The target was the hydrogenase maturation nickel metallochaperone HypA from Bacillota: MSKTIKIKCNSCKYKVSLKEGITSLDTKDMLLNVDNELANAYNLLSKIKTKALKTKVVHMIHDGATLADTYGYQIMRCPECGELTSHFVFTLQTKEETFSPTYYCKTCKHKLNKISYTTALKGKCPKCHQKLVYVDTTYDD

The starting design was an antibody Fv: VH: EVQLVQSGAEVKKPGASVKVSCKASGYTYKNSYMHWVRQAPGQGLEWMGRIIIKNGNTNYAQKFQGRVTMTRDTSISTAYMELSRLRSDDTAVYYCARGAIFYWGQGTLVTVSS VL: QSVLTQPPSVSEAPRQRVTISCSGSSSNIGKGNVHWYQQLPGKAPKLLIYYNDLRAAGVSDRFSGSKSGTSASLAISGLQSEDEADYYCAAFDFSLETWVFGGGTKLTVL

Antibody residues are marked HC (heavy chain) or LC (light chain) and numbered sequentially along each chain; unmarked residues belong to the target. The site comprised a loop, N33 to N36, and nearby helices bearing acidic D29 and E37, basic K51 and K54, and V58, I61 and H62. All structures and binding outcomes here were computed, not measured. The starting design served as the reference until a mutant improved on it.

## Mutant 1

HC Y27→L / HC S32→Y / LC L54→S gave a large predicted loss. HC S32 had hydrogen-bonded to D35, and LC L54 had lain against K51 and K54, whereas HC Y27 only grazed the target. No reliable complex emerged, leaving the new contacts unknown.

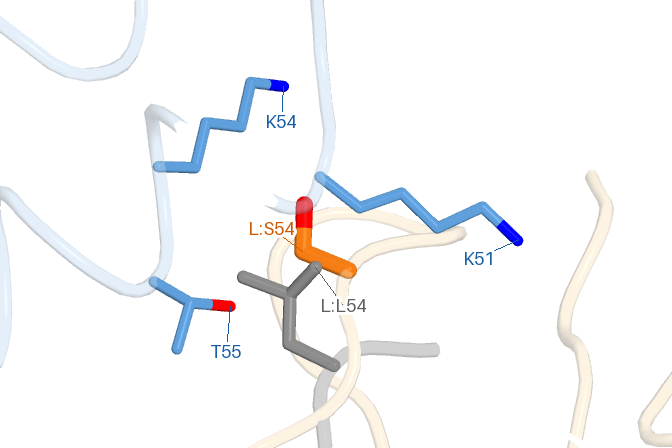
LC L54→S beside K51, K54 and T55, with the old side chain gray, the new one orange and the target blue. These views use one predicted model apiece and draw its polar contacts as dashes; the discussion ignores those that don't recur across predictions.

## Mutant 2

HC Y29→T / HC K54→I / HC F102→I / LC Y50→W was expected to be a much weaker binder. HC Y29 had hydrogen-bonded to the L32 backbone while packing against D35 and I61. HC K54 had paired with D29, HC F102 had met H62, and LC Y50 had covered V58. With all these altered, the binding mode became uncertain.

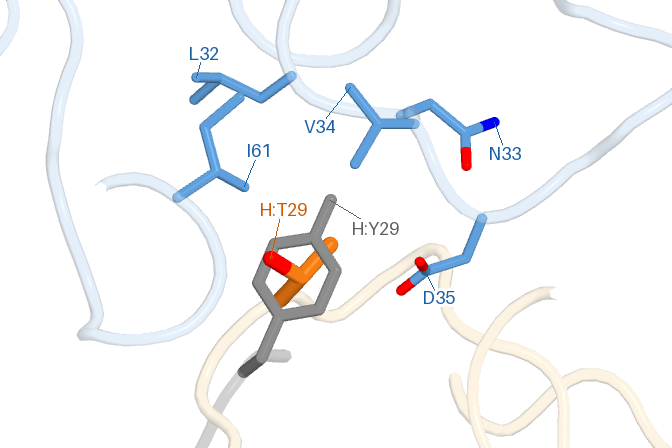
HC Y29→T near L32, D35 and I61.

## Mutant 3

HC Y29→S / HC N31→F / HC N55→S brought a predicted loss. HC S29 kept none of the tyrosine's contacts, and HC S32 lost its bond to D35. New packing of HC F31 against D29 and N33, and a salt bridge from HC K30 to D29, apparently could not compensate. HC position 55 stayed out of contact.

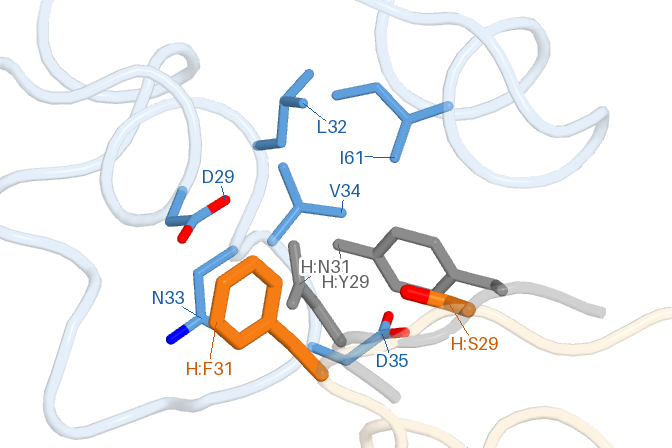
HC Y29→S / HC N31→F near D29, L32, N33 and D35.

## Mutant 4

A large predicted loss followed HC Y29→N / LC Y50→R / LC F94→Y. The mutant could not be placed reliably. Polar groups had been introduced where rings met I61, V58 and L38, possibly a poor match for those nonpolar side chains.

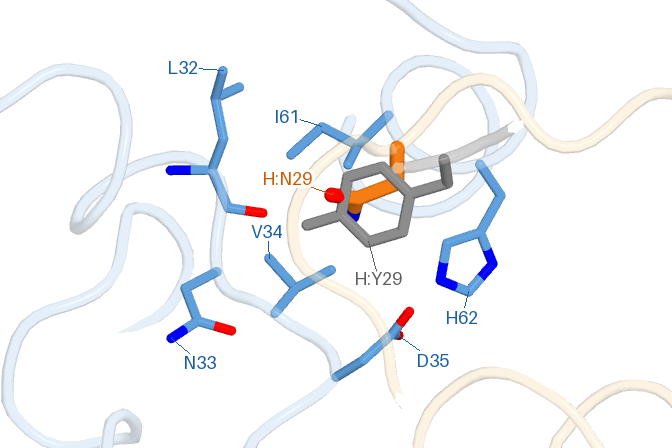
HC Y29→N, overlaid on the earlier pose, near L32, D35 and I61.

## Mutant 5

HC Y27→S / HC Y29→K / LC Y51→L was predicted to bind far more weakly, and its orientation was unresolved. LC Y51 had hydrogen-bonded to the V34 backbone and packed against L45. Leucine retains nonpolar bulk but has no hydroxyl for that bond, and the HC Y29 ring was also gone.

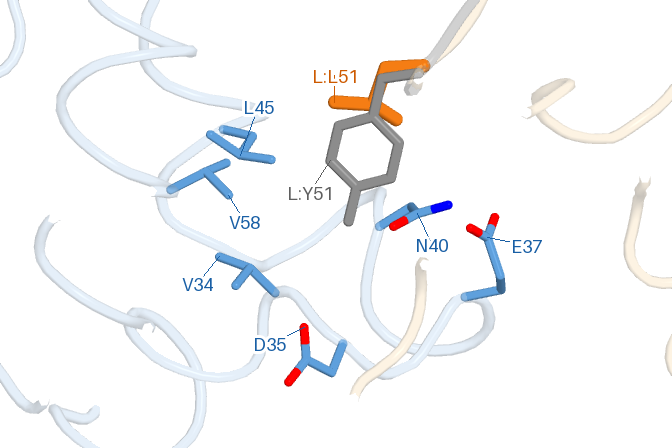
LC Y51→L, overlaid on the earlier pose, near V34 and L45.

## Mutant 6

For HC F102→Y / LC L54→S / LC F94→I, the predicted loss was large. The original residues had packed against H62, the K51/K54 pair and E37/L38, respectively. Without a dependable structure, the effect of the added hydroxyl near H62 could not be separated from the light-chain changes.

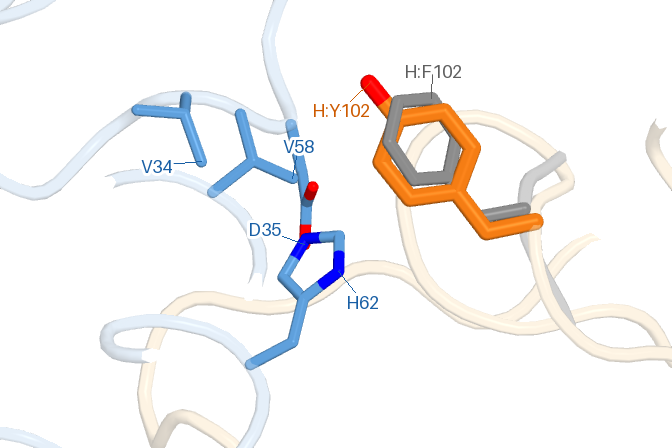
HC F102→Y, overlaid on the earlier pose, near V58 and H62.

## Mutant 7

HC Y33→F / HC A100→S / LC E97→I produced a predicted gain and became the reference. HC A100 had simply rested against D35; serine hydrogen-bonded to the D35 backbone and to E37. A small donor suits such an acidic spot and plausibly drove the gain, although it was not tested alone. HC F33 gave up the tyrosine's bond to N36 but kept its packing. LC position 97 made no lasting contact in either form.

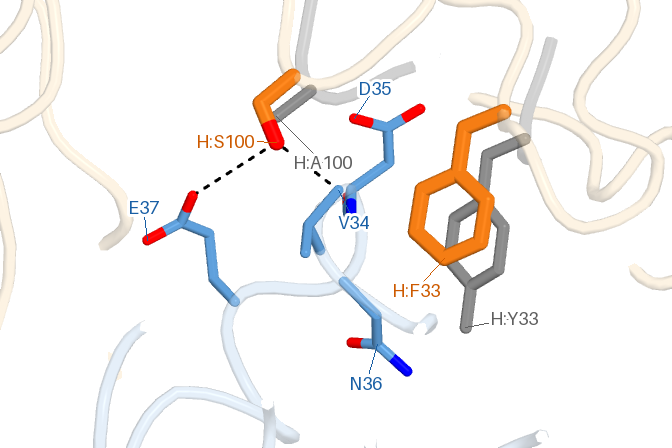
HC A100→S / HC Y33→F beside D35, N36 and E37.

## Mutant 8

HC Y27→L / HC Y103→R / LC N33→V led to a large predicted loss. In the new reference, HC Y27 hydrogen-bonded to D35 and H62, HC Y103 also bonded to H62, and both rings packed against that histidine. LC N33 was peripheral. Removing both tyrosines may explain why no convincing complex formed.

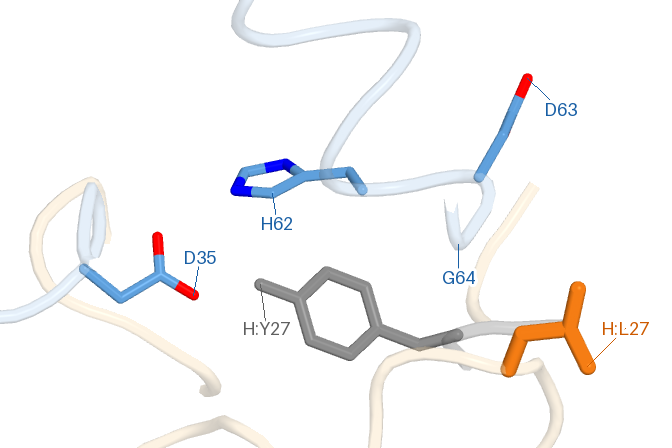
HC Y27→L, overlaid on the earlier pose, near D35 and H62.

## Mutant 9

HC F33→Y / HC G99→A / HC S100→I / LC I97→E was expected to be a far weaker binder. HC I100 packed against D35 and bonded to it through its own backbone, but the serine's bond to E37 disappeared, as did that from HC S32 to D35. HC Y33 regained its bond to N36 and LC N33 bonded to E37, seemingly too little to offset this.

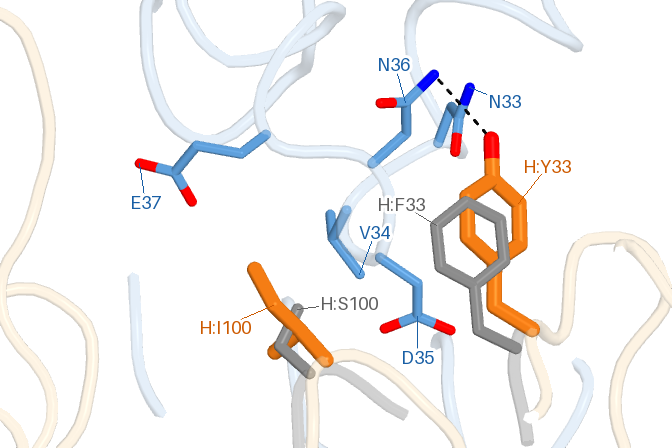
HC S100→I / HC F33→Y beside D35, N36 and E37.

## Mutant 10

Predicted binding fell sharply with HC Y29→D / HC F33→D / HC F102→W. HC D29 replaced the tyrosine's contacts with a negative charge close to D35, a likely repulsion, and HC D33 no longer packed against N36. HC W102 spread across V34, V58 and H62, but the bonds from HC S32 to D35 and HC S100 to E37 were lost.

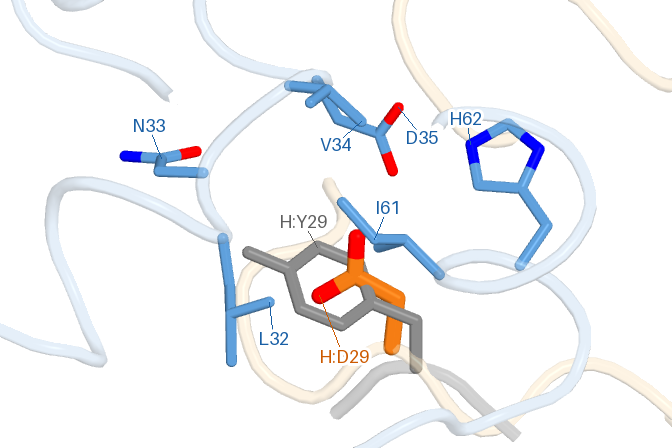
HC Y29→D near L32, D35 and I61.

## Mutant 11

HC Y29→S / HC N55→S / LC N33→Y / LC F94→I registered a predicted loss. HC S29 only brushed I61, and LC I94 lost the phenylalanine's hold on E37 and L38. LC Y33 added packing against N40, which probably counted for less than the missing rings.

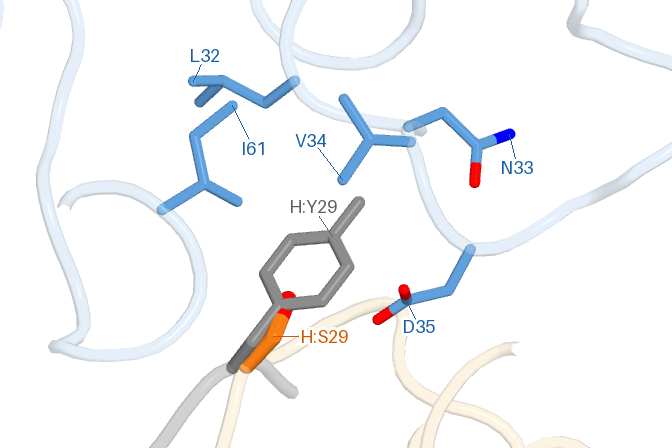
HC Y29→S near L32, D35 and I61.

## Mutant 12

HC F33→Y / HC G99→A / HC S100→I gave a large predicted loss, so mutant 9's light-chain substitution was not needed for such a decline. HC I100 packed against V34 and D35 in place of the serine's hydrogen bonds, and HC S32 again released D35. Since the starting design had accommodated HC Y33, added bulk at HC positions 99 and 100 seemed the likelier cause.

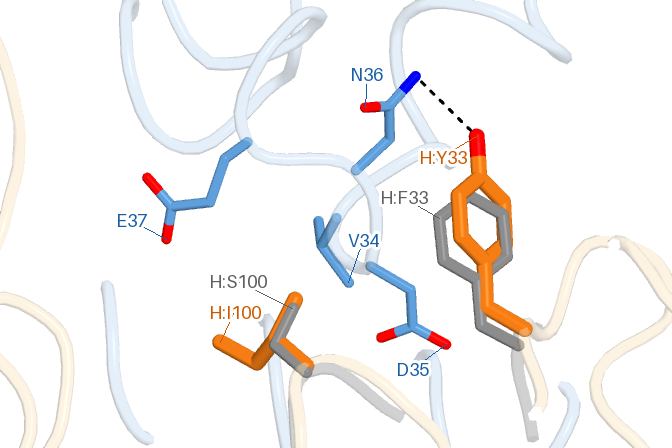
HC S100→I / HC F33→Y beside V34, D35, N36 and E37.

## Mutant 13

HC Y29→W / HC F33→D / LC Y51→R / LC L54→S was expected to be a much weaker binder. HC W29 packed against D35, I61 and H62 but lacked the bond to L32. HC D33 sat close to D35 and LC R51 close to K54, both probably repulsive pairings. LC S54 scarcely reached the target, and HC S100 lost its bond to E37.

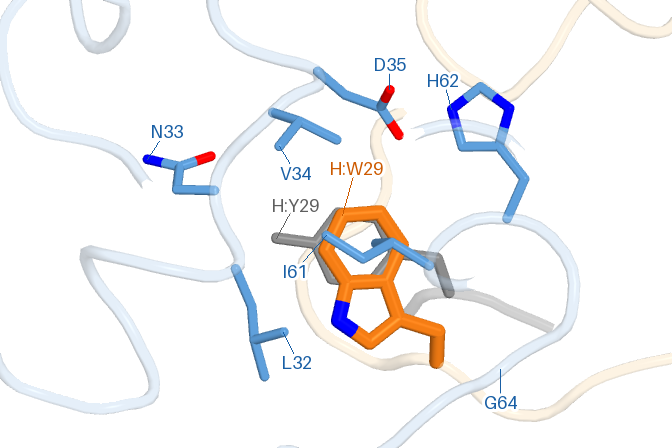
HC Y29→W near L32, D35, I61 and H62.

## Mutant 14

With HC Y103→R / LC L54→M / LC F92→I came a large predicted loss. The replaced residues had engaged H62, the K51/K54 pair and E37, respectively. No trustworthy structure showed whether methionine could take over the leucine's packing.

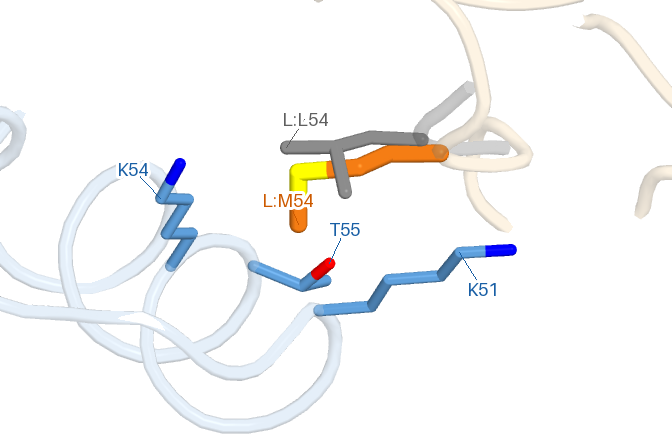
LC L54→M, overlaid on the earlier pose, near K51 and K54.

## Mutant 15

HC Y27→R / HC N31→Y / LC L54→Y / LC F94→P incurred a large predicted loss and had no well-defined binding mode. It removed the rings that had met H62 and E37/L38, and enlarged the residue beside K51 and K54. Proline might also have distorted the LC loop.

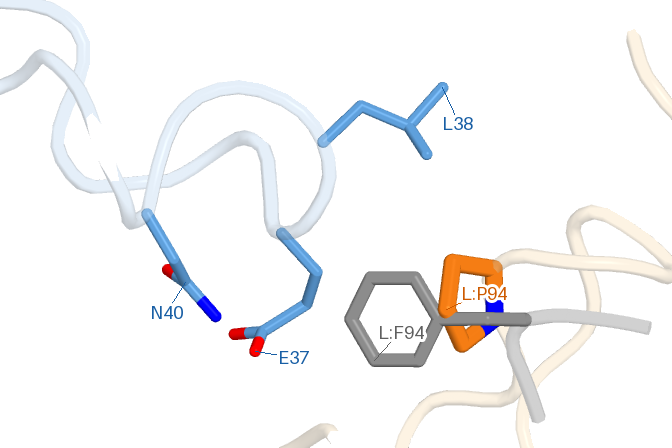
LC F94→P, overlaid on the earlier pose, near E37 and L38.

## Mutant 16

HC I52→D / HC N57→G / HC I101→L / LC T98→V was expected to be a stronger binder and became the reference. None of these positions held a lasting target contact before or after. Elsewhere, HC S32 and HC F33 gained packing against D35 while HC Y29 lost it. The loops may have settled differently, but the contacts did not clearly explain the gain.

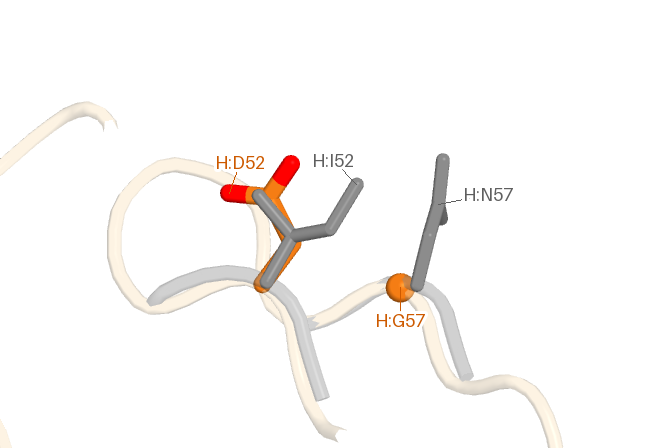
HC I52→D / HC N57→G, with no target residue close enough to show.

## Mutant 17

HC G26→S / LC Y51→V / LC L54→W / LC F92→D yielded a large predicted loss, with no reliable placement. Valine could not reproduce the LC Y51 bond to the V34 backbone. Aspartate put a negative charge where LC F92 had packed against E37 and L38, a possible source of repulsion.

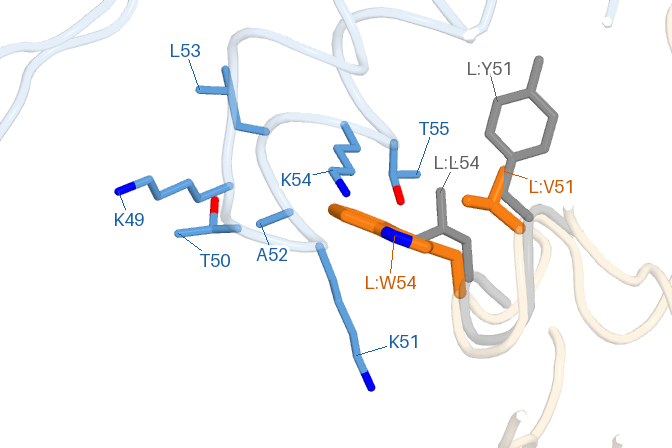
LC L54→W / LC Y51→V, overlaid on the earlier pose, near K51, K54 and T55.

## What the predictions favored

Mutant 16, which carried forward the substitutions of mutant 7, was the best design, with a confidently modelled interface and a large predicted gain over the start: VH: EVQLVQSGAEVKKPGASVKVSCKASGYTYKNSFMHWVRQAPGQGLEWMGRIDIKNGGTNYAQKFQGRVTMTRDTSISTAYMELSRLRSDDTAVYYCARGSLFYWGQGTLVTVSS VL: QSVLTQPPSVSEAPRQRVTISCSGSSSNIGKGNVHWYQQLPGKAPKLLIYYNDLRAAGVSDRFSGSKSGTSASLAISGLQSEDEADYYCAAFDFSLIVWVFGGGTKLTVL

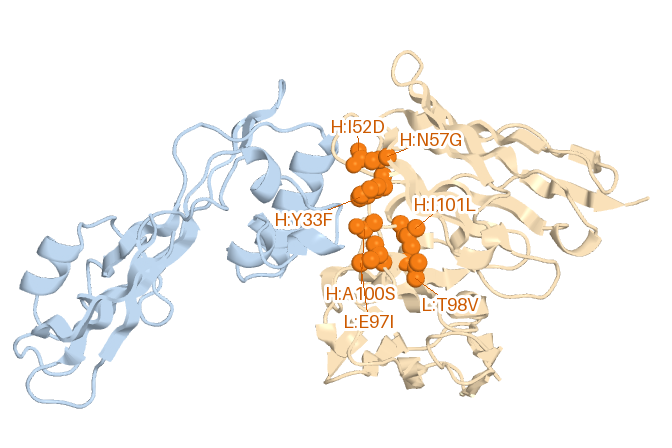
The final complex, with the target pale blue, the binder pale orange and side chains changed from the start as orange spheres.

Because substitutions always came in groups, preferences at single positions remained inferences. Around D35 and E37, the predictions favored small hydroxyl donors at HC S32 and HC S100, with a ring at HC position 33 against D35 and N36. Tyrosine, which both packs and hydrogen-bonds, suited HC Y29 at L32 and I61, HC Y27 and HC Y103 at H62, and LC Y51 at V34 and L45.

Further packing came from HC F102 on H62, LC Y50 on V58, and LC F92, LC F94 and LC W99 around E37. At the lysines, the favored design offered nonpolar LC L54 and a salt bridge from LC D53 to K51.

The predictions argued against acids near D35 or E37, a positive charge near K54, extra bulk at HC positions 99 and 100, and replacing the tyrosines that bonded to the target's backbone or to H62.